# Fitting a two-helix face to Transportin 2

Target sequence, Transportin 2: MEWQPDEQGLQQVLQLLKDSQSPNTVTQRAVQQKLEQLNQFPDFNNYLIFVLTRLKTEDEPTRSLSGLILKNNVKAHYQNFPPTVADFIKQECLNNIGDPSPLIRATIGELVFCCCSASYERSLLSN

Starting binder sequence, 63 residues: ESYYERRIRELERAAERYREDMAEELRAAGGDRERRAEIIARYRFILSAIRSLIREAERKLRQ

Predicted starting complex, target first:
């Protein structure tokens, strides 16, 4: 069965993404704290890729930001991703690699490259 | 047109768009050698991934 978001969880992630675009310093500090908390949940990265690739009616800056946060998480923590999470991210990127939006396409392309680089490093460490 | 024929056409179009994106990024980078090397490596990988997807879809058409 394919992973699906919980609606309440999805709304929390969307609110975080919208708040992270605010210039307000208090809001930015709250975003940083919330991001640190959410990064501890194994499904958070599934939410991030879901927003990027599946929420086609969501505004593109929010979708692209979701992908950028995911890219940072891949660079920092890919060795610790469960295989199911890593596979979901890869499959979503490959299925949507030809997105007609230049912004979304660039974000997906960067993720594809980051995931492959991180996957190669993970393989070297495991061997 | 079958699913895989459509998929191949969409992937070929995606590759063309990524080549245009690469050209634009290289123009913006100008003579910055490190930036240009990063751009080239990233887009070579993206295009190679698309080529692999096309080959897989072609294989499925012929099964």
């Amino acid at each position: 069965m394919e992973w699906q978001p919980d609606e309440q969880g999805l709304q929390q992630v969307l609110q975080l993404l919208k708040d992270s675009q605010s210039p307000n310093t208090v809001t930015q500090r709250a975003v940083q704290q919330k991001l640190e908390q959410l990064n501890q949940f194994p499904d958070f990265n599934n939410y991030l890729i879901f927003v990027l690739t599946r929420l086609k009616t969501e505004d593109e800056p929010t979708r692209s930001l979701s992908g950028l946060i995911l890219k940072n998480n891949v660079k920092a923590h890919y060795q610790n991703f469960p295989p199911t999470v890593a596979d979901f991210i890869k499959q979503e990127c490959l299925n949507n690699i030809g997105d007609p939006s230049p912004l979304i396409r660039a974000t997906i392309g960067e993720l594809v490259f980051c995931c492959c680089s991180a996957s190669y490093e993970r393989s070297l460490l495991s061997n | 047109e079958s699913y895989y024929e459509r998929r191949i056409r969409e992937l070929e179009r995606a590759a063309e768009r990524y080549r245009e994106d690469m050209a634009e990024e290289l123009r913006a980078a100008g003579g910055d050698r490190e930036r240009r090397a990063e751009i080239i490596a990233r887009y070579r990988f993206i295009l190679s991934a698309i080529r692999s997807l096309i080959r897989e879809a072609e294989r499925k058409l012929r099964q």

The target is a stretch of Transportin 2 from Percomorphaceae, a large group of ray-finned fishes; the protein is a nuclear import receptor. Everything here, from the structures to the verdicts on binding, is computed, and none of it has been measured.

The site on the target has three parts. Leu94 and Asn95 sit at the end of one helix. Ile97, Gly98 and Asp99 form a loop. A second helix then supplies Arg105, Gly109, Glu110, Val112, Phe113 and Cys116. So the surface mixes greasy patches with two charges of opposite sign, Arg105 and Glu110.

The starting binder meets this surface with two helices. On helix 1, Arg7, Arg17, Tyr18 and Asp21 face the target's Leu94, the loop and Arg105. On helix 2, Arg42, Phe45, Ile46, Ile50 and Leu53 run from the target's Glu110 and Phe113 back to Leu94. Each design below changes one binder residue of the parent sequence, meaning the best design so far. A substitution is kept only if the design ranks better than that parent.

## L53Q

This substitution puts glutamine in place of Leu53, on the binder's helix 2. The design ranks worse than the parent sequence, so Leu53 stays. In the parent, Leu53 rests against the target's Leu94, one greasy side chain on another. Gln53 still reaches Leu94, so the contact itself survives. What changes is its character: a polar amide now sits against a hydrophobic residue, which probably makes the contact less favorable.

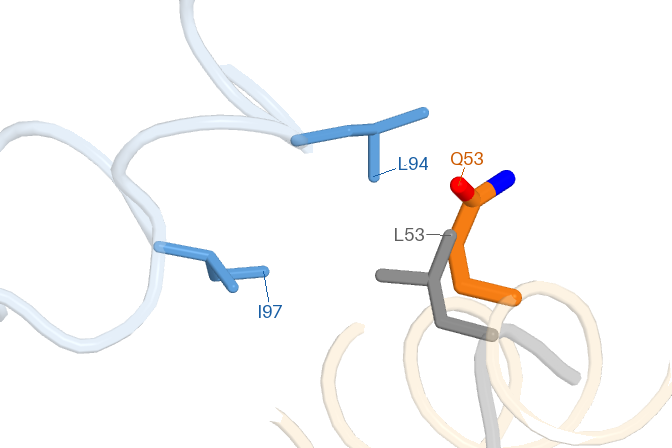
Close-up of L53Q, with the old side chain gray, the new one orange, and the target's Leu94 and Ile97 blue. Here and below, any dashes link polar atoms that lie close in one sampled model; the description keeps to bonds found in a majority of the models.

## L53A

Here the same binder position becomes alanine. Predicted affinity falls against the parent sequence, and Leu53 stays again. Alanine is hydrophobic, like leucine, but much shorter, and it has no lasting contact with the target. Nearby, the binder's Ala14 moves against Ile97 and Arg17 gains a hydrogen bond to the backbone of Gly98, while Arg42 loses Glu110 and Phe45 loses Val112. The likely reason for the drop is lost bulk over the target's Leu94.

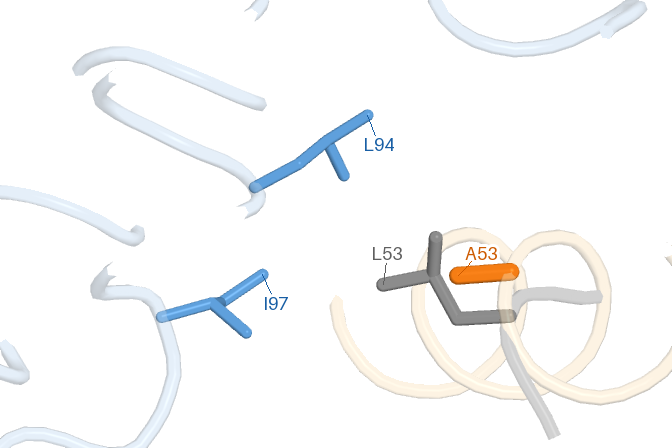
Close-up of L53A, showing the target's Leu94 and Ile97.

## R17L

This substitution replaces Arg17, on the binder's helix 1, with leucine. The modelled interface improves, and Leu17 enters the parent sequence. Arg17 lies along the target's Pro100 and Arg105, which places two positive charges close together. Leu17 keeps the contact with Arg105 and gives up the one with Pro100. Removing the repulsion between like charges is a plausible source of the gain, since the new side chain makes fewer contacts than the old one.

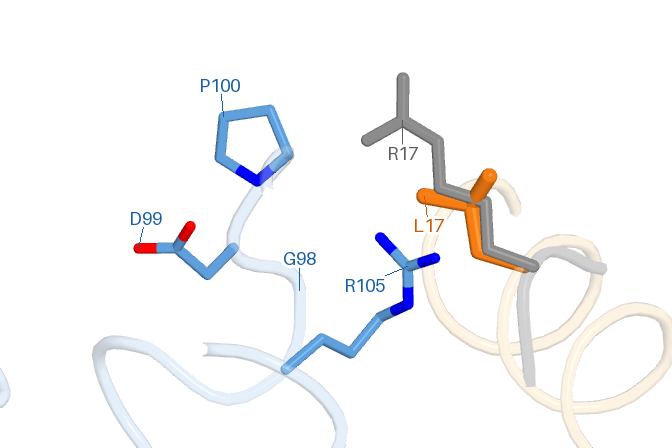
Close-up of R17L, showing the target's Gly98, Asp99, Pro100 and Arg105.

## D21E

Asp21, on the binder's helix 1, becomes glutamate, which has the same charge and one more carbon in the side chain. The design is predicted to bind far more weakly than the parent sequence, and Asp21 stays. In the parent, Asp21 forms a salt bridge with the target's Arg105. With Glu21 the prediction no longer settles on a trustworthy arrangement of the two proteins, so its contacts can't be read. The charge is unchanged, so the extra length may be what this spot can't accommodate.

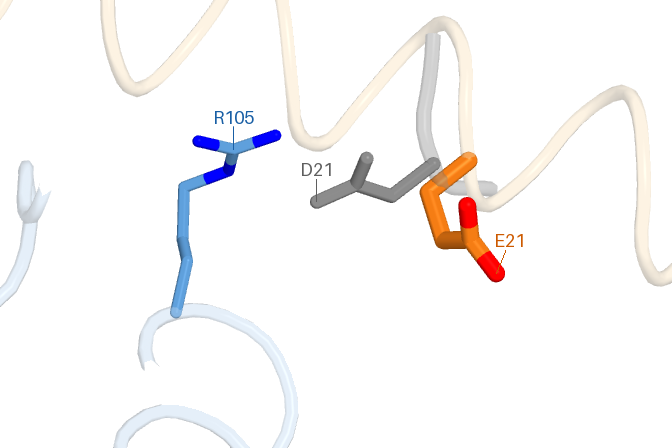
Close-up of D21E, showing the target's Arg105.

## I46T

Threonine takes the place of Ile46, in the middle of the binder's helix 2. The design ranks worse, and the parent sequence keeps Ile46. The isoleucine sits against the target's Gly109. Thr46 touches Ile97 instead, and the neighboring Arg42 loses its contact with Phe113. Threonine is smaller than isoleucine and carries a hydroxyl, so it probably makes a poorer partner for this largely greasy surface.

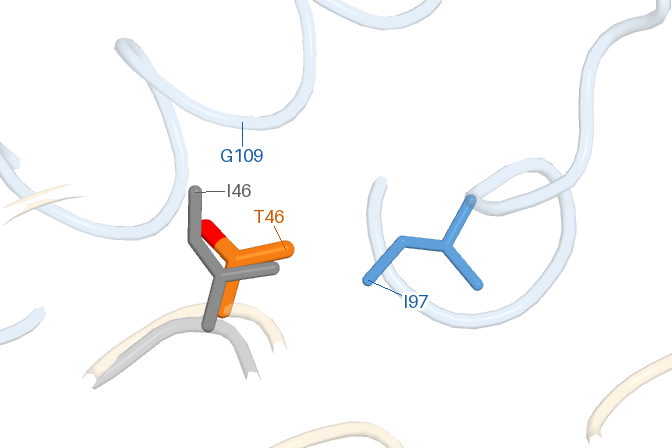
Close-up of I46T, showing the target's Ile97 and Gly109.

## F45V

Valine replaces Phe45, one position earlier on the same binder helix. Predicted affinity rises by a large margin, and Val45 joins Leu17 in the parent sequence. Phe45 spreads over four target residues: Val112, Phe113, Cys116 and Leu125. Val45 touches only Phe113 and Cys116. Counting contacts would point the other way, so they don't explain the gain. One possibility is that the large aromatic ring is a strained fit here and the smaller, still hydrophobic valine sits more easily.

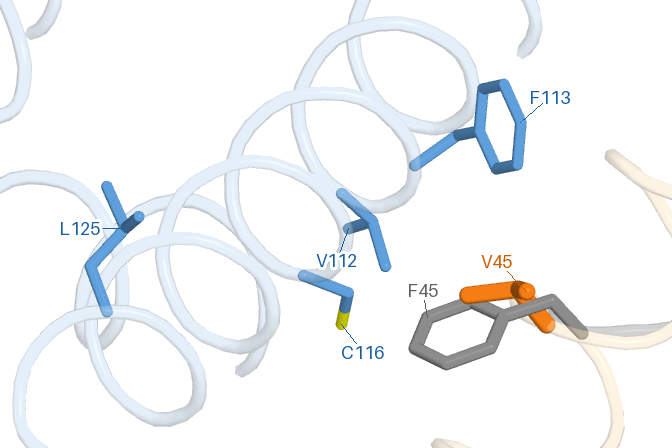
Close-up of F45V, showing the target's Val112, Phe113, Cys116 and Leu125.

## Y18N

Tyr18, on the binder's helix 1, becomes asparagine. The design ranks better, and Asn18 is carried forward. The tyrosine makes hydrogen bonds to the backbone of the target's Ile97 and Arg105 and also lies against both residues. Asn18 keeps only the bond to the backbone of Ile97. Around it, the binder's Ala14 and Ile46 both come to rest on Ile97, while Arg7 loses its hydrogen bond to the backbone of Leu94. A smaller polar side chain may let the neighbors close in on the loop without giving up the hydrogen bond there.

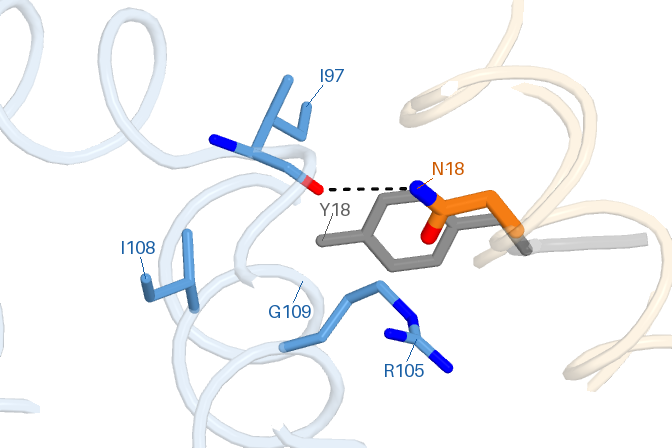
Close-up of Y18N, showing the target's Ile97, Arg105, Ile108 and Gly109.

## A49T

Ala49, on the binder's helix 2, becomes threonine. The design ranks about level with the parent sequence, so Ala49 stays. The alanine only grazes the target's Leu94. Thr49 makes similarly light contact with Leu94, Ile97 and Val112. Position 49 seems to lie at the margin of the interface, where a slightly larger side chain finds little to gain or lose.

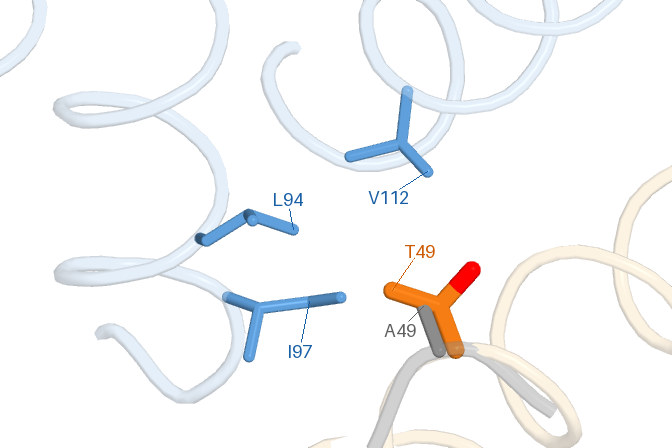
Close-up of A49T, showing the target's Leu94, Ile97 and Val112.

## R42K

Arg42, near the start of the binder's helix 2, becomes lysine. Predicted affinity is essentially unchanged, and Arg42 stays. Arginine touches the target's Glu110 and Phe113; Lys42 keeps only Glu110. The whole binder also shifts. Arg7 now reaches Leu94 and hydrogen-bonds to Asn95, and Leu11 meets Ile97, while Asn18 loses its backbone bond to Ile97, Val45 leaves Cys116 and Ile46 leaves Ile97. Both side chains are positively charged beside a negative glutamate, which may be why the ranking holds.

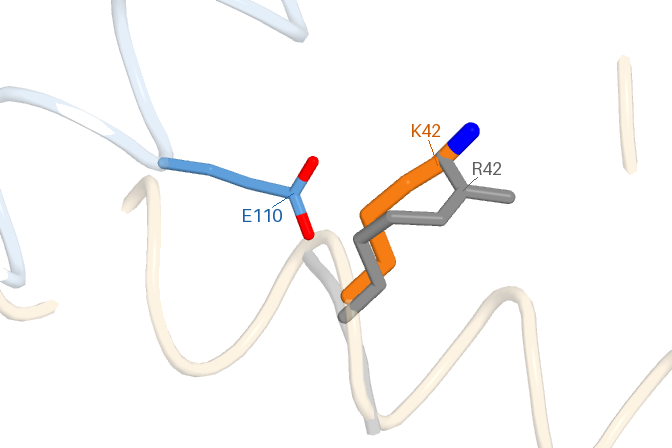
Close-up of R42K, with the old binder laid onto the new pose and the target's Glu110 drawn.

## N18M

Position 18 on the binder's helix 1 changes again, this time from asparagine to methionine. The design is predicted to bind more weakly, and Asn18 stays. Met18 lies against the target's Ile97 and Arg105, so it touches more residues than Asn18 does. It can't replace the asparagine's hydrogen bond to the backbone of Ile97, though, and that loss is the likeliest cost.

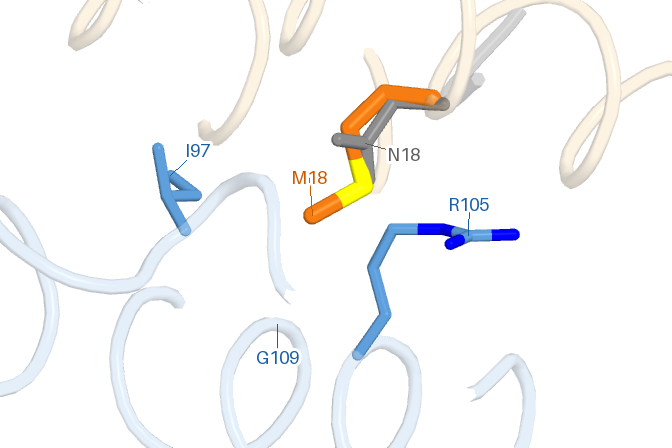
Close-up of N18M, showing the target's Ile97, Arg105 and Gly109.

## D21F

Phenylalanine replaces Asp21 on the binder's helix 1. The substitution is predicted to destabilize the complex severely, and Asp21 stays. Once more the parent has a salt bridge to the target's Arg105, and once more the variant yields no arrangement reliable enough to interpret. Phenylalanine is large and uncharged, so it can't pair with Arg105 as aspartate does.

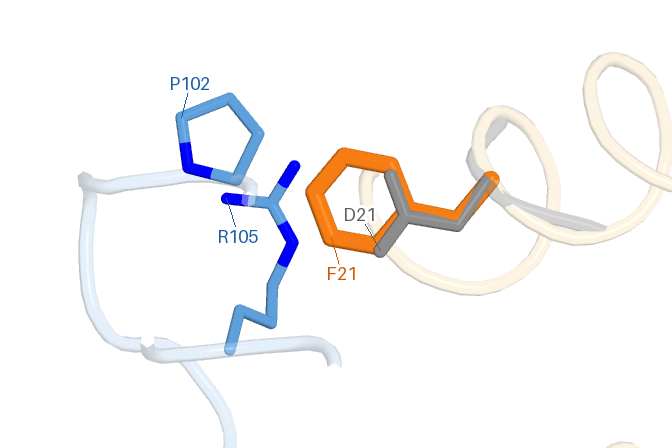
Close-up of D21F, with the variant laid onto the earlier design's pose and the target's Pro102 and Arg105 drawn.

## A14S

Ala14, on the binder's helix 1, becomes serine, a change of a single added hydroxyl. The design ranks far worse than the parent sequence, and Ala14 stays. The alanine rests on the target's Ile97. Ser14 has no lasting contact, the binder shifts as a whole, and Leu53 comes away from Leu94. A polar group facing a greasy isoleucine is probably unwelcome, but the contacts alone don't account for so large a drop.

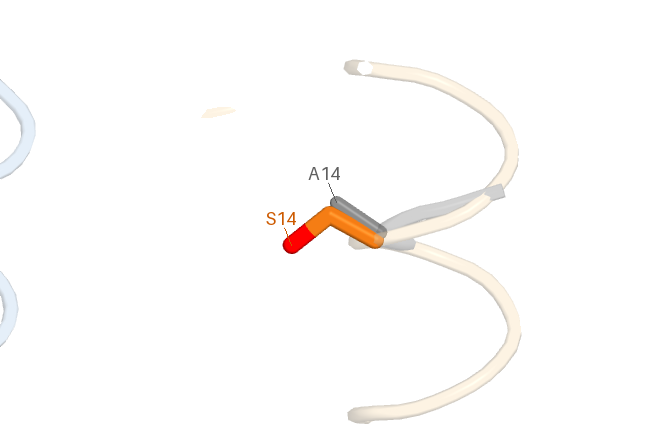
Close-up of A14S, with the old binder laid onto the new pose and no target residue close enough to be drawn.

## R7N

Arg7, near the start of the binder's helix 1, becomes asparagine. The design comes out level with the parent sequence, and Arg7 stays. In the current parent, Arg7 makes only slight contact with the target's Leu94 and Asn95, and Asn7 makes no lasting contact at all. With so little at stake in the parent, a neutral result is unsurprising.

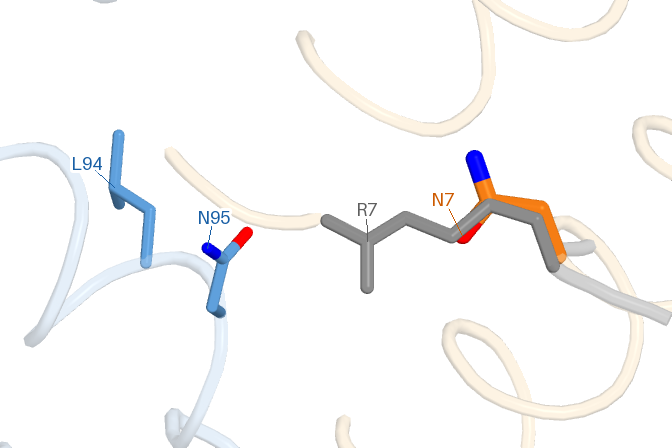
Close-up of R7N, showing the target's Leu94 and Asn95.

## R42E

Position 42 on the binder's helix 2 goes from arginine to glutamate, reversing its charge. The modelled interface deteriorates, and Arg42 stays. Glu42 still rests on the target's Phe113, but it now places a negative charge close to the negative Glu110. Repulsion between the two is the likely reason.

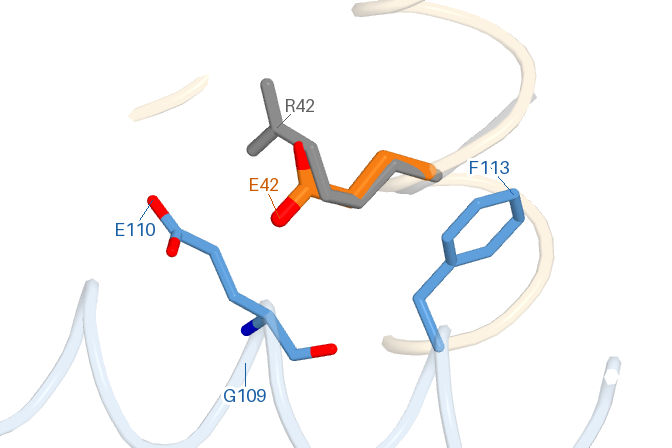
Close-up of R42E, showing the target's Gly109, Glu110 and Phe113.

## N18V

Asn18, on the binder's helix 1, becomes valine. The design ranks worse, and Asn18 stays. Val18 only brushes the target's Ile97 and Arg105, although Ile46 picks up a contact with Val112. Like methionine, valine has no side-chain group that could make the hydrogen bond to the backbone of Ile97, and this probably matters more than its small size.

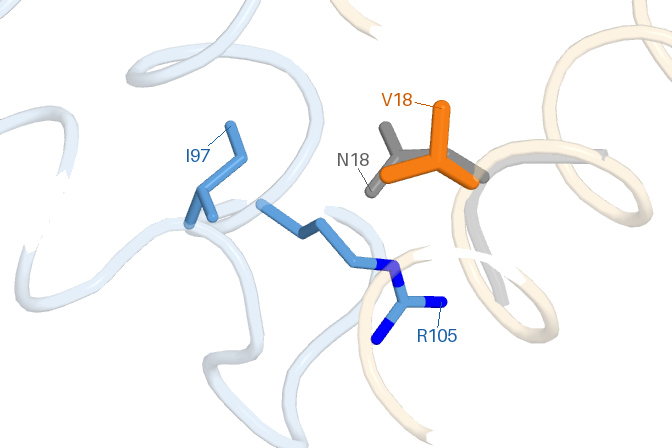
Close-up of N18V, showing the target's Ile97 and Arg105.

## R42Y

Tyrosine replaces Arg42 on the binder's helix 2. Predicted affinity falls, and Arg42 stays. On paper Tyr42 does a great deal: it hydrogen-bonds to the backbone of the target's Gly109 and Glu110 and lies against Gly109, Glu110 and Phe113, while Ile46 gains Val112. What it lacks is a positive charge to set beside Glu110, and that may outweigh the added contacts.

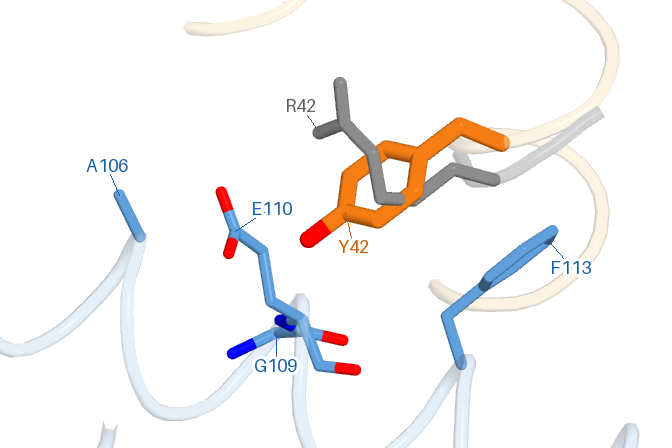
Close-up of R42Y, showing the target's Ala106, Gly109, Glu110 and Phe113.

## The final design

The best design carries three substitutions, R17L, F45V and Y18N, and is predicted to bind far more tightly than the starting sequence.

Final binder sequence: ESYYERRIRELERAAELNREDMAEELRAAGGDRERRAEIIARYRVILSAIRSLIREAERKLRQ

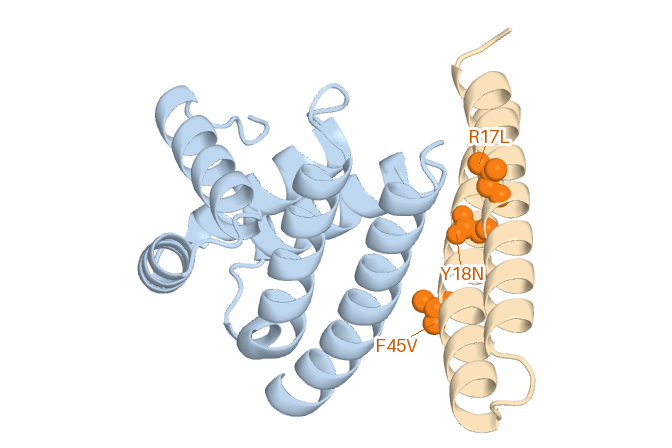
The whole final complex, with the target pale blue, the binder pale orange, and the side chains that differ from the start as orange spheres.

## What this target wants from a binder

The predictions favor a mostly hydrophobic face with a few well-placed polar and charged residues. Around the target's loop, they favor a small nonpolar residue at 14, against Ile97, and a compact side chain at 18 that can hydrogen-bond to the backbone of Ile97. At 18, asparagine ranks above tyrosine, methionine and valine.

Charge should answer charge. Aspartate at 21 pairs with Arg105, and neither a longer acid nor an aromatic ring replaces it. A positive residue at 42 suits Glu110: arginine and lysine rank alike, while glutamate and tyrosine rank worse. At 17, beside Arg105, leucine is preferred to arginine.

Along helix 2, the predictions favor leucine at 53, against Leu94, where both a polar and a much smaller side chain rank worse. They favor isoleucine over threonine at 46, and valine over phenylalanine at 45, near Phe113 and Cys116, though each rests on a single comparison. Ile50 also touches Ile97, but it was never varied. Positions 7 and 49 look tolerant of the one change tried at each.

What to avoid is a like charge beside Arg105 or Glu110, and a polar group where the target is greasy. More contacts don't guarantee a better ranking, as F45V, N18M and R42Y all show.